# Side-chain replacements in a nanobody against 4a-hydroxytetrahydrobiopterin dehydratase

The target is 4a-hydroxytetrahydrobiopterin dehydratase from Rhodobacterales.

Target sequence: MSVTAATPSDWKTVGKTASITRRFEFPDYARTSAFLDRVNALSEETGLFPDLGFAATYVNVTIPDDPERDQFALRINEAYAEGAE

Starting nanobody, numbered sequentially along the chain: QVQLQESGGGLVQAGGSLRLSCAASGYTESIRVMGWYRQAPGKEREFVAAIDSGGKPSYADSVKGRFTISRDNAKNTVYLQMNSLKPEDTAVYYCAAHAYGRFIEMYWGQGTQVTVSS

Predicted structure:
Amino acid sequence: MSVTAATPSDWKTVGKTASITRRFEFPDYARTSAFLDRVNALSEETGLFPDLGFAATYVNVTIPDDPERDQFALRINEAYAEGAE
Amino acid sequence: QVQLQESGGGLVQAGGSLRLSCAASGYTESIRVMGWYRQAPGKEREFVAAIDSGGKPSYADSVKGRFTISRDNAKNTVYLQMNSLKPEDTAVYYCAAHAYGRFIEMYWGQGTQVTVSS
Repeated sequence: MSVTAATPSDWKTVGKTASITRRFEFPDYARTSAFLDRVNALSEETGLFPDLGFAATYVNVTIPDDPERDQFALRINEAYAEGAE
Repeated sequence: QVQLQESGGGLVQAGGSLRLSCAASGYTESIRVMGWYRQAPGKEREFVAAIDSGGKPSYADSVKGRFTISRDNAKNTVYLQMNSLKPEDTAVYYCAAHAYGRFIEMYWGQGTQVTVSS
């Protein structure tokens, strides 16, 4: 039996698809790129691959419906907070 | 996949200018950001400038006001105009591209040497 974490409040549900999304902003591309590297590492570890829309100073992360969706979102939030410093 | 070819490096006196070019080929429609990194002897590779497909640039603080990145979408080419060059700008400059995909892939060129003499 697993306990499903609640969806972090800073993520939004995408219509009725059970996907969740969040936009992450960065002051420059170096930080955007470092965040993308950390997301790649999480995907390698977990086998869960979000949709990543990105540009020079932002990343839009969309996580599909998955038993680990909400935990993955929390880990993405942590990766973002880590890069802010 | 994606291949990147730099050109335009060389030797220049301090206060001078150089213009670097990087042409992308292969599956270029997946590229979201192109830019430049540099690596001086004994130092870590560091970000210099990038431009996304919408034309928004980003610069490292050390080059703001001196370097300008631009993009020719029709040629899949980015340019780095480097003005007011300093000896501290001496490095190998690498073109880089970030492409959309299952993994976010970073592609690198072979590098071009820029040497600024005092």

All structures here are predicted, and every statement about binding is computed from their interfaces rather than measured.

## 1. Positions 32 and 33

The first variant changes two CDR1 residues, R to I at position 32 and V to L at position 33. In the parent, the starting nanobody, R32 rests against target F54, and V33 against target Y29, F54 and A55.

Predicted affinity decreases sharply, and the variant cannot be placed reliably on the target. Leucine may crowd the space that valine fills, but the loss of arginine could equally be responsible.

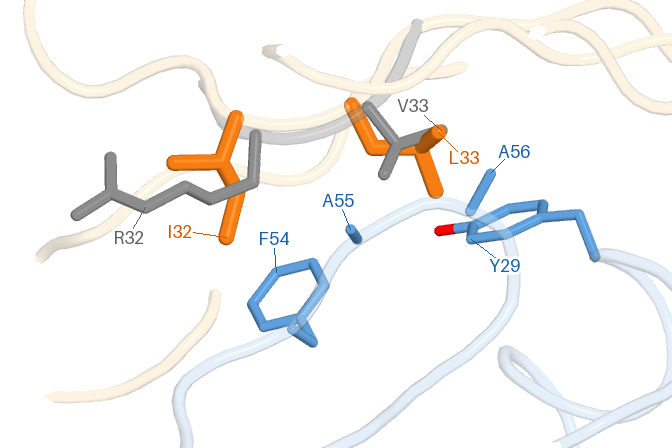
V to L at position 33 and R to I at position 32, overlaid on the parent's pose near target Y29, F54, A55 and A56, with old side chains gray, new ones orange and target residues blue. Only one of the repeated predictions is pictured each time, with dashes for its possible hydrogen bonds; the description keeps to bonds found in a majority of the models.

## 2. Positions 52 and 102

The replacements are D to G at position 52 and R to Y at position 102. Binder D52 touches target A55 and A56 and hydrogen-bonds to the A56 backbone, while binder R102 lies against target F49.

The pair is predicted to weaken binding, and the pose becomes uncertain. Glycine has no side chain to maintain the contacts of D52, a plausible cost, though tyrosine may contribute.

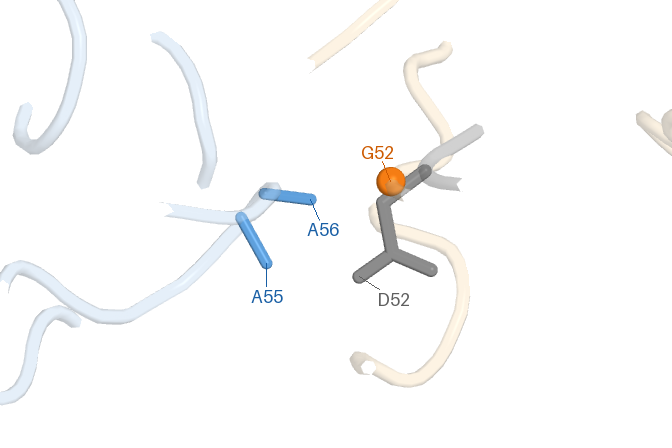
D to G at position 52, beside target A55 and A56.

## 3. Position 102

A single replacement, R to V at position 102, shortens the CDR3 side chain that meets target F49.

The change is predicted to be neutral, and the parent is retained. Valine only grazes F49, which suggests that this contact and the arginine's charge contribute little.

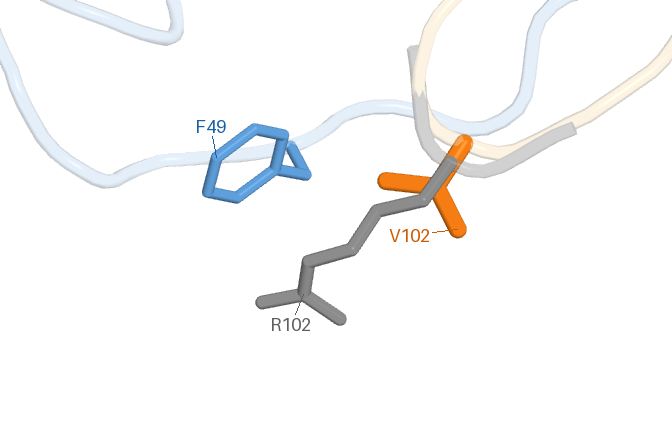
R to V at position 102, beside target F49.

## 4. Positions 52 and 103

This variant combines D to E at position 52 with F to M at position 103. Binder D52 meets target A55 and A56, and binder F103 lies against target N40, E44 and F49.

The modelled interaction is about as strong as before, so neither replacement is kept. Both new residues preserve the old contacts, including the hydrogen bond to the A56 backbone. Elsewhere, binder V33 reaches target A56 and binder H98 gains a hydrogen bond to target S33, while binder K56 and S58 lose theirs to target T57 and Y29. These shifts may roughly cancel.

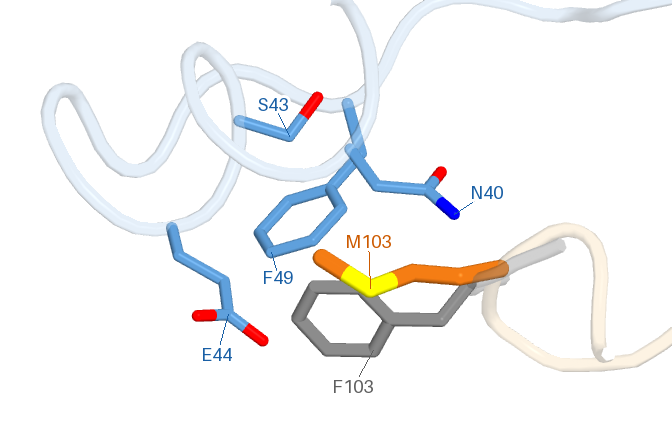
F to M at position 103, among target N40, S43, E44 and F49.

## 5. Positions 33 and 99

Here the replacements are V to M at position 33 and A to Y at position 99. Binder V33 sits against target Y29, F54 and A55, whereas binder A99 scarcely reaches F54.

The variant is predicted to destabilize the complex severely, and no dependable pose emerges. Both replacements add bulk near target F54, so crowding is a reasonable explanation, though it cannot be assigned to either one.

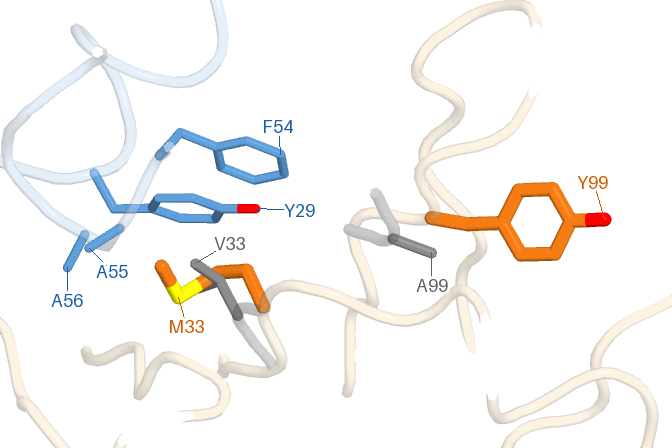
V to M at position 33 and A to Y at position 99, near target Y29, F54, A55 and A56.

## 6. Position 58

The sole replacement is S to L at position 58, in CDR2. The serine touches target Y29 and forms a hydrogen bond with its backbone.

The modelled interaction gets much weaker, with no well-defined binding position. Leucine is larger and its side chain cannot hydrogen-bond, so it probably fits poorly against this polar stretch of backbone.

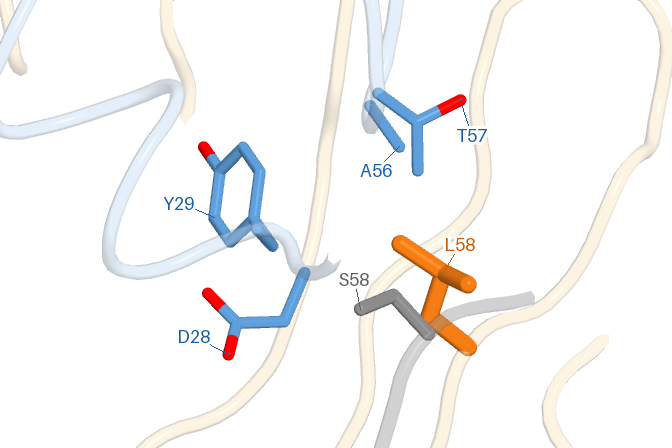
S to L at position 58, near target D28, Y29, A56 and T57.

## 7. Position 103

This variant carries F to L at position 103, where the ring contacts target N40, E44 and F49.

Predicted affinity increases, and the variant becomes the parent. Leucine touches the same three residues, so the contacts alone do not explain the gain. A compact hydrophobic group may fit more comfortably than a rigid ring.

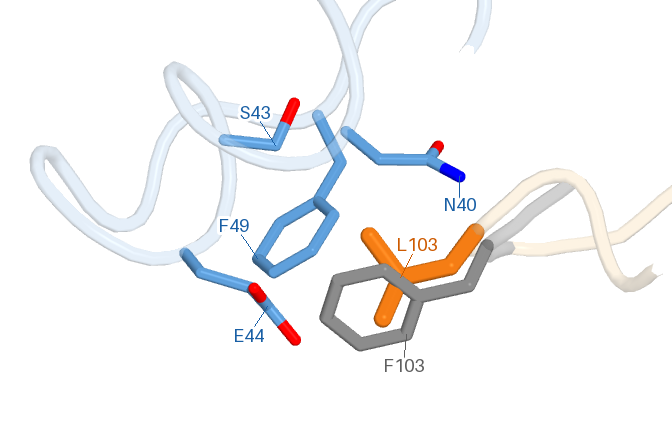
F to L at position 103, among target N40, S43, E44 and F49.

## 8. Positions 32 and 58

The parent, now carrying L103, receives R to L at position 32 and S to T at position 58. Binder R32 contacts target F54, and binder S58 hydrogen-bonds to the backbone of target Y29.

The combination is predicted to be strongly deleterious, and its placement is unreliable. Threonine keeps a hydroxyl, but its added methyl could disturb the bond's geometry. The variant also loses R32, so the cause remains ambiguous.

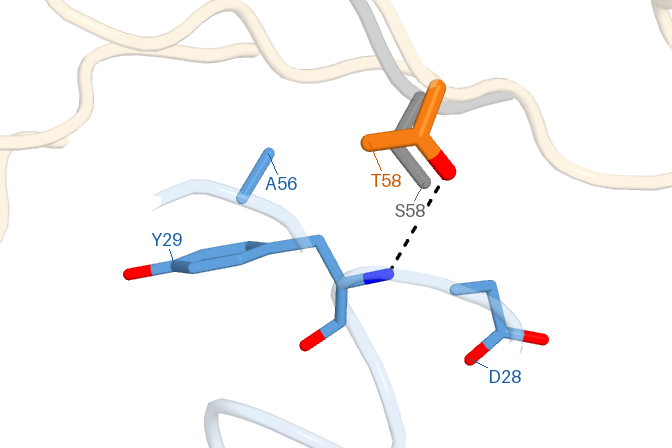
S to T at position 58, near target D28, Y29 and A56.

## 9. Positions 32 and 50

Two glutamates enter, through R to E at position 32 and A to E at position 50. The arginine lies against target F54, and the alanine against target Y29.

These replacements are predicted to weaken binding greatly, leaving no trustworthy pose. Burying a carboxylate against Y29 would be costly, and the charge reversal beside F54 may also matter.

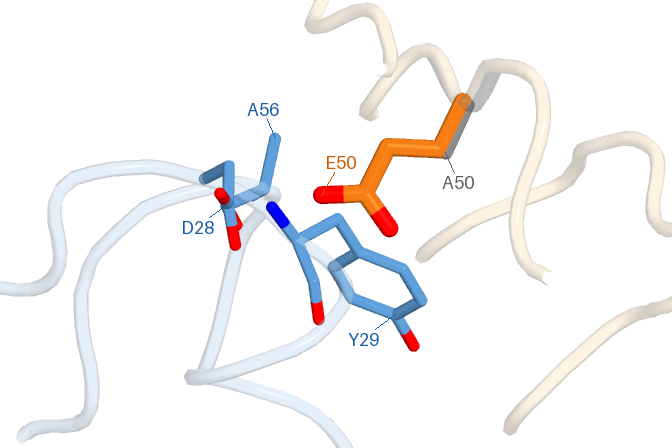
A to E at position 50, overlaid on the parent's pose near target D28, Y29 and A56.

## 10. Positions 99 and 100

Adjacent CDR3 residues change, A to Y at position 99 and Y to N at position 100. Binder A99 has only marginal contact with target F54. Binder Y100, in the starting model, touches target L52 and hydrogen-bonds to target D51.

Predicted affinity decreases steeply, and the binding position is unresolved. Asparagine offers L52 little nonpolar surface. Tyrosine at position 99, shared with variant 5, is another suspect, though neither variant isolates it.

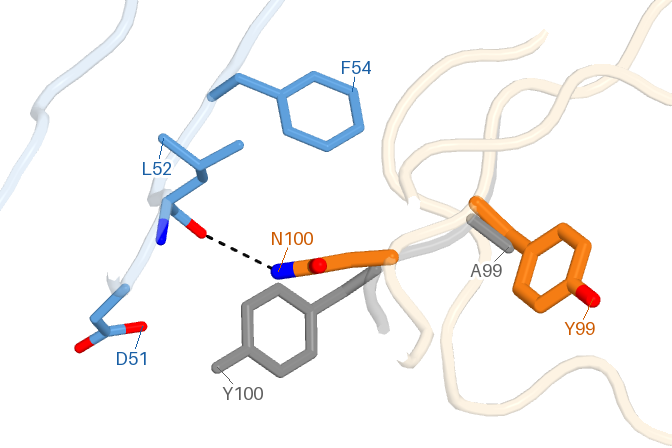
Y to N at position 100 and A to Y at position 99, near target D51, L52 and F54.

## 11. Positions 58 and 104

The replacements are S to D at position 58 and I to V at position 104. Binder S58 hydrogen-bonds to the backbone of target Y29. Binder I104 contacts target L36, L52 and F54, and its backbone hydrogen-bonds to target N40.

The pair is predicted to stabilize the complex substantially, and both replacements pass into the parent. D58 keeps the contact and hydrogen bond with Y29 and adds contact with target D28. V104 preserves the isoleucine's contacts, while binder F47 loses touch with target A30. Aspartate may be a better partner for the backbone despite the nearby acidic D28, or valine may fit more easily; their contributions cannot be separated.

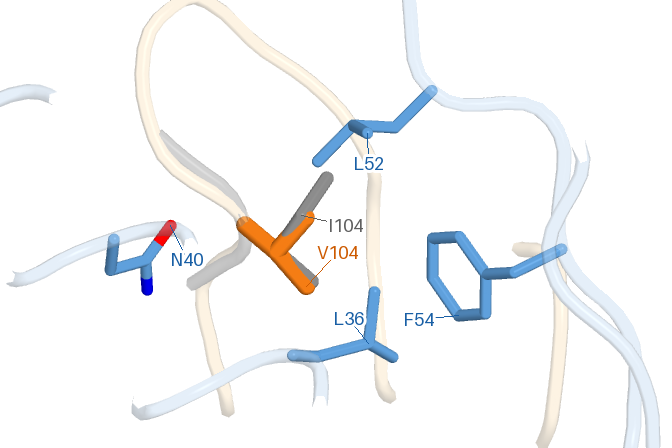
I to V at position 104, among target L36, N40, L52 and F54.

## 12. Positions 32 and 98

This variant pairs R to N at position 32 with H to S at position 98. Binder R32 touches target F54. Binder H98 contacts target Y29, S33 and F54 and hydrogen-bonds to Y29.

The modelled interaction gets far weaker, and the nanobody has no convincing placement. Serine is probably too short to span the histidine's three partners, although the loss of R32 again complicates the interpretation.

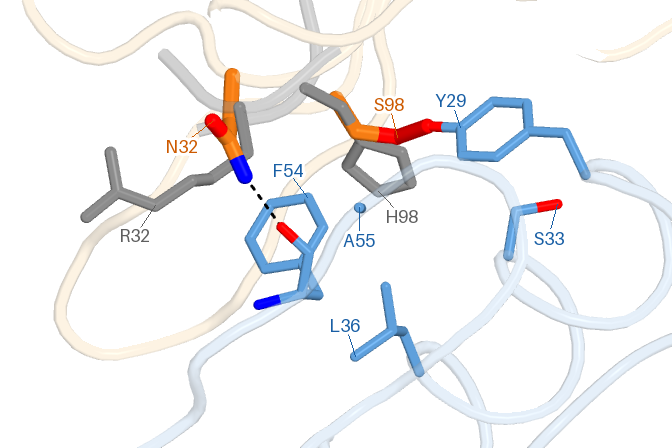
H to S at position 98 and R to N at position 32, near target Y29, S33, L36, F54 and A55.

## 13. Positions 32 and 102

Two arginines are replaced, R to G at position 32 and R to S at position 102. They contact target F54 and F49, respectively.

The variant is predicted to weaken binding markedly. S102 still touches F49, but G32 hardly reaches F54, and binder Y100 now leans on that ring. Since position 102 tolerated valine in an earlier parent, the loss of R32 is the likelier cause, though this is an inference.

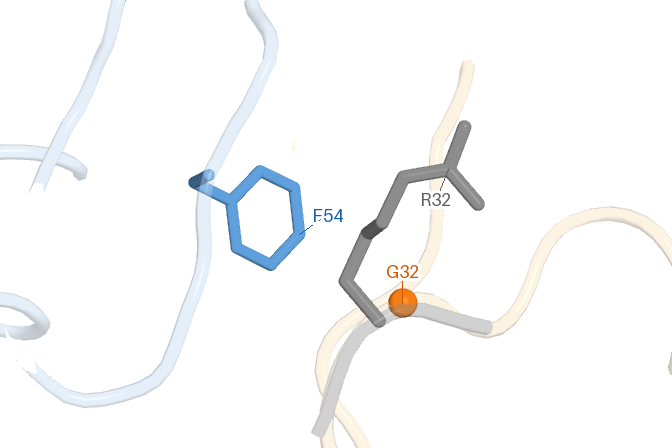
R to G at position 32, beside target F54.

## 14. Positions 104 and 106

The replacements are V to E at position 104 and M to F at position 106. Binder V104 nestles against target L36, L52 and F54, while binder M106 only brushes target Y29 and S33.

A large destabilization of the complex is predicted. E104 keeps its contact with L36 and backbone hydrogen bond to N40, but loses L52 and F54 and brings its charge close to target D37. F106 remains peripheral, and binder K56 touches target T57 without its former hydrogen bond. Lost hydrophobic contact and repulsion between the acids probably account for much of the decline.

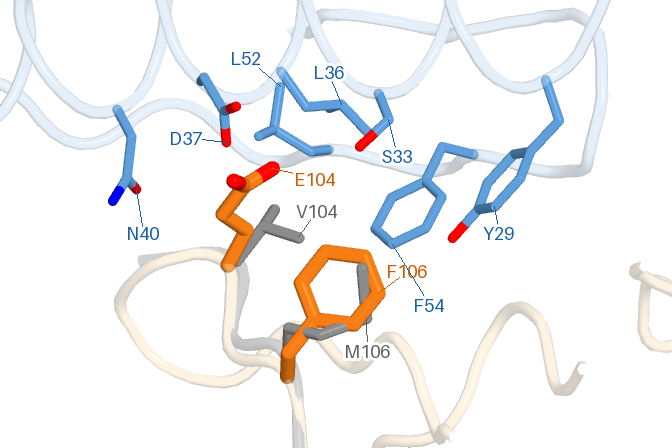
V to E at position 104 and M to F at position 106, near target Y29, S33, L36, D37, N40, L52 and F54.

## 15. Positions 53 and 100

This variant combines S to T at position 53 with Y to L at position 100. Binder S53 makes no consistent target contact, and in the current parent Y100 only skims target L52 and F54.

The replacements are predicted to be beneficial, and both are carried forward. L100 settles against L52 and F54, while binder V104 gives up its contact with L52. T53 still has no steady partner. Better hydrophobic fit at position 100 is the likely reason, although an indirect effect of threonine is possible.

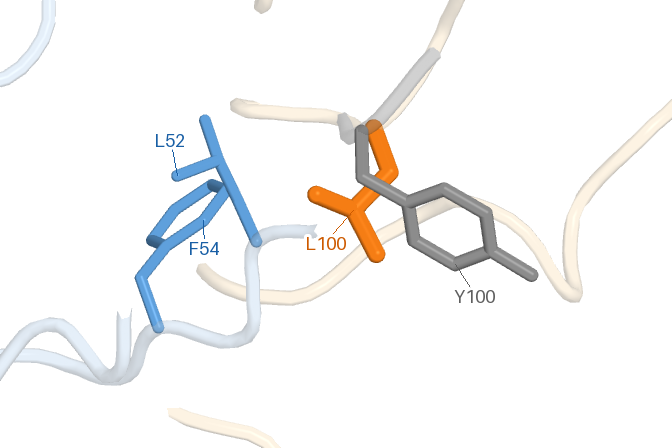
Y to L at position 100, beside target L52 and F54.

## 16. Positions 50 and 102

The replacements are A to Y at position 50 and R to P at position 102. The alanine touches target Y29, and the arginine target F49.

Predicted affinity decreases, so the parent stands. Y50 contacts target Y29 and A56, but binder F47 and D58 both lose Y29, and the D58 hydrogen bond disappears. The large ring seems to displace its neighbors. P102 makes only faint contact with F49 and may also constrain the loop.

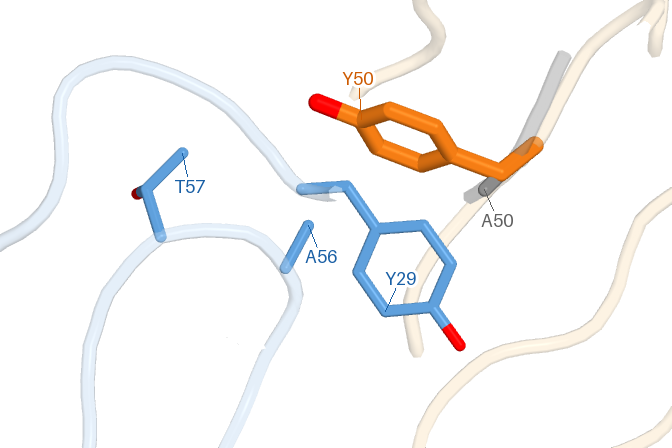
A to Y at position 50, near target Y29, A56 and T57.

## What the target asks of a binder

The best design is variant 15, which differs from the start at T53, D58, L100, L103 and V104. It has a confidently modelled interface and is predicted to bind much more strongly than the starting nanobody.

Final sequence: QVQLQESGGGLVQAGGSLRLSCAASGYTESIRVMGWYRQAPGKEREFVAAIDTGGKPDYADSVKGRFTISRDNAKNTVYLQMNSLKPEDTAVYYCAAHALGRLVEMYWGQGTQVTVSS

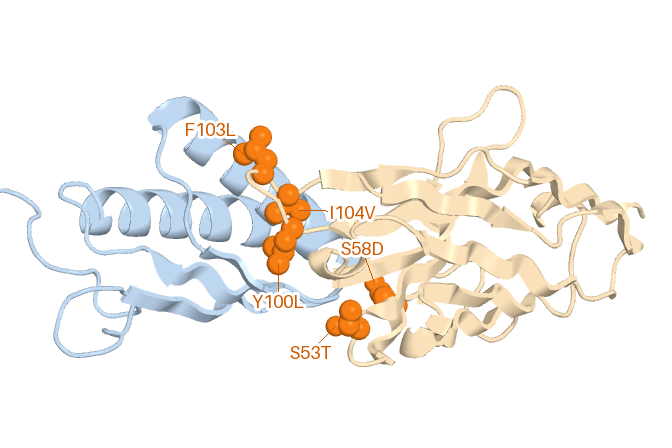
The final complex, with the target pale blue, the binder pale orange and the side chains that differ from the start as orange spheres.

The predictions favor compact hydrophobic residues in CDR3: L100 and V104 against the patch formed by target L36, L52 and F54, and L103 against target N40, E44 and F49. Position 102 appears more tolerant.

Around target Y29 and F54, they favor retaining binder R32, H98 and the small V33, A50 and A99, although these were only replaced in pairs. Binder F47 adds an aromatic contact with Y29. The preferred polar contacts are a short hydrogen-bonding side chain at position 58, aspartate in the best design, for the target's Y29 backbone, an acid at position 52 for its A56 backbone, and binder K56 for its T57.

The predictions disfavor leucine at position 58, and paired replacements argue against added bulk at positions 33, 50 and 99, removal of R32, and an acid at position 104 beside target D37.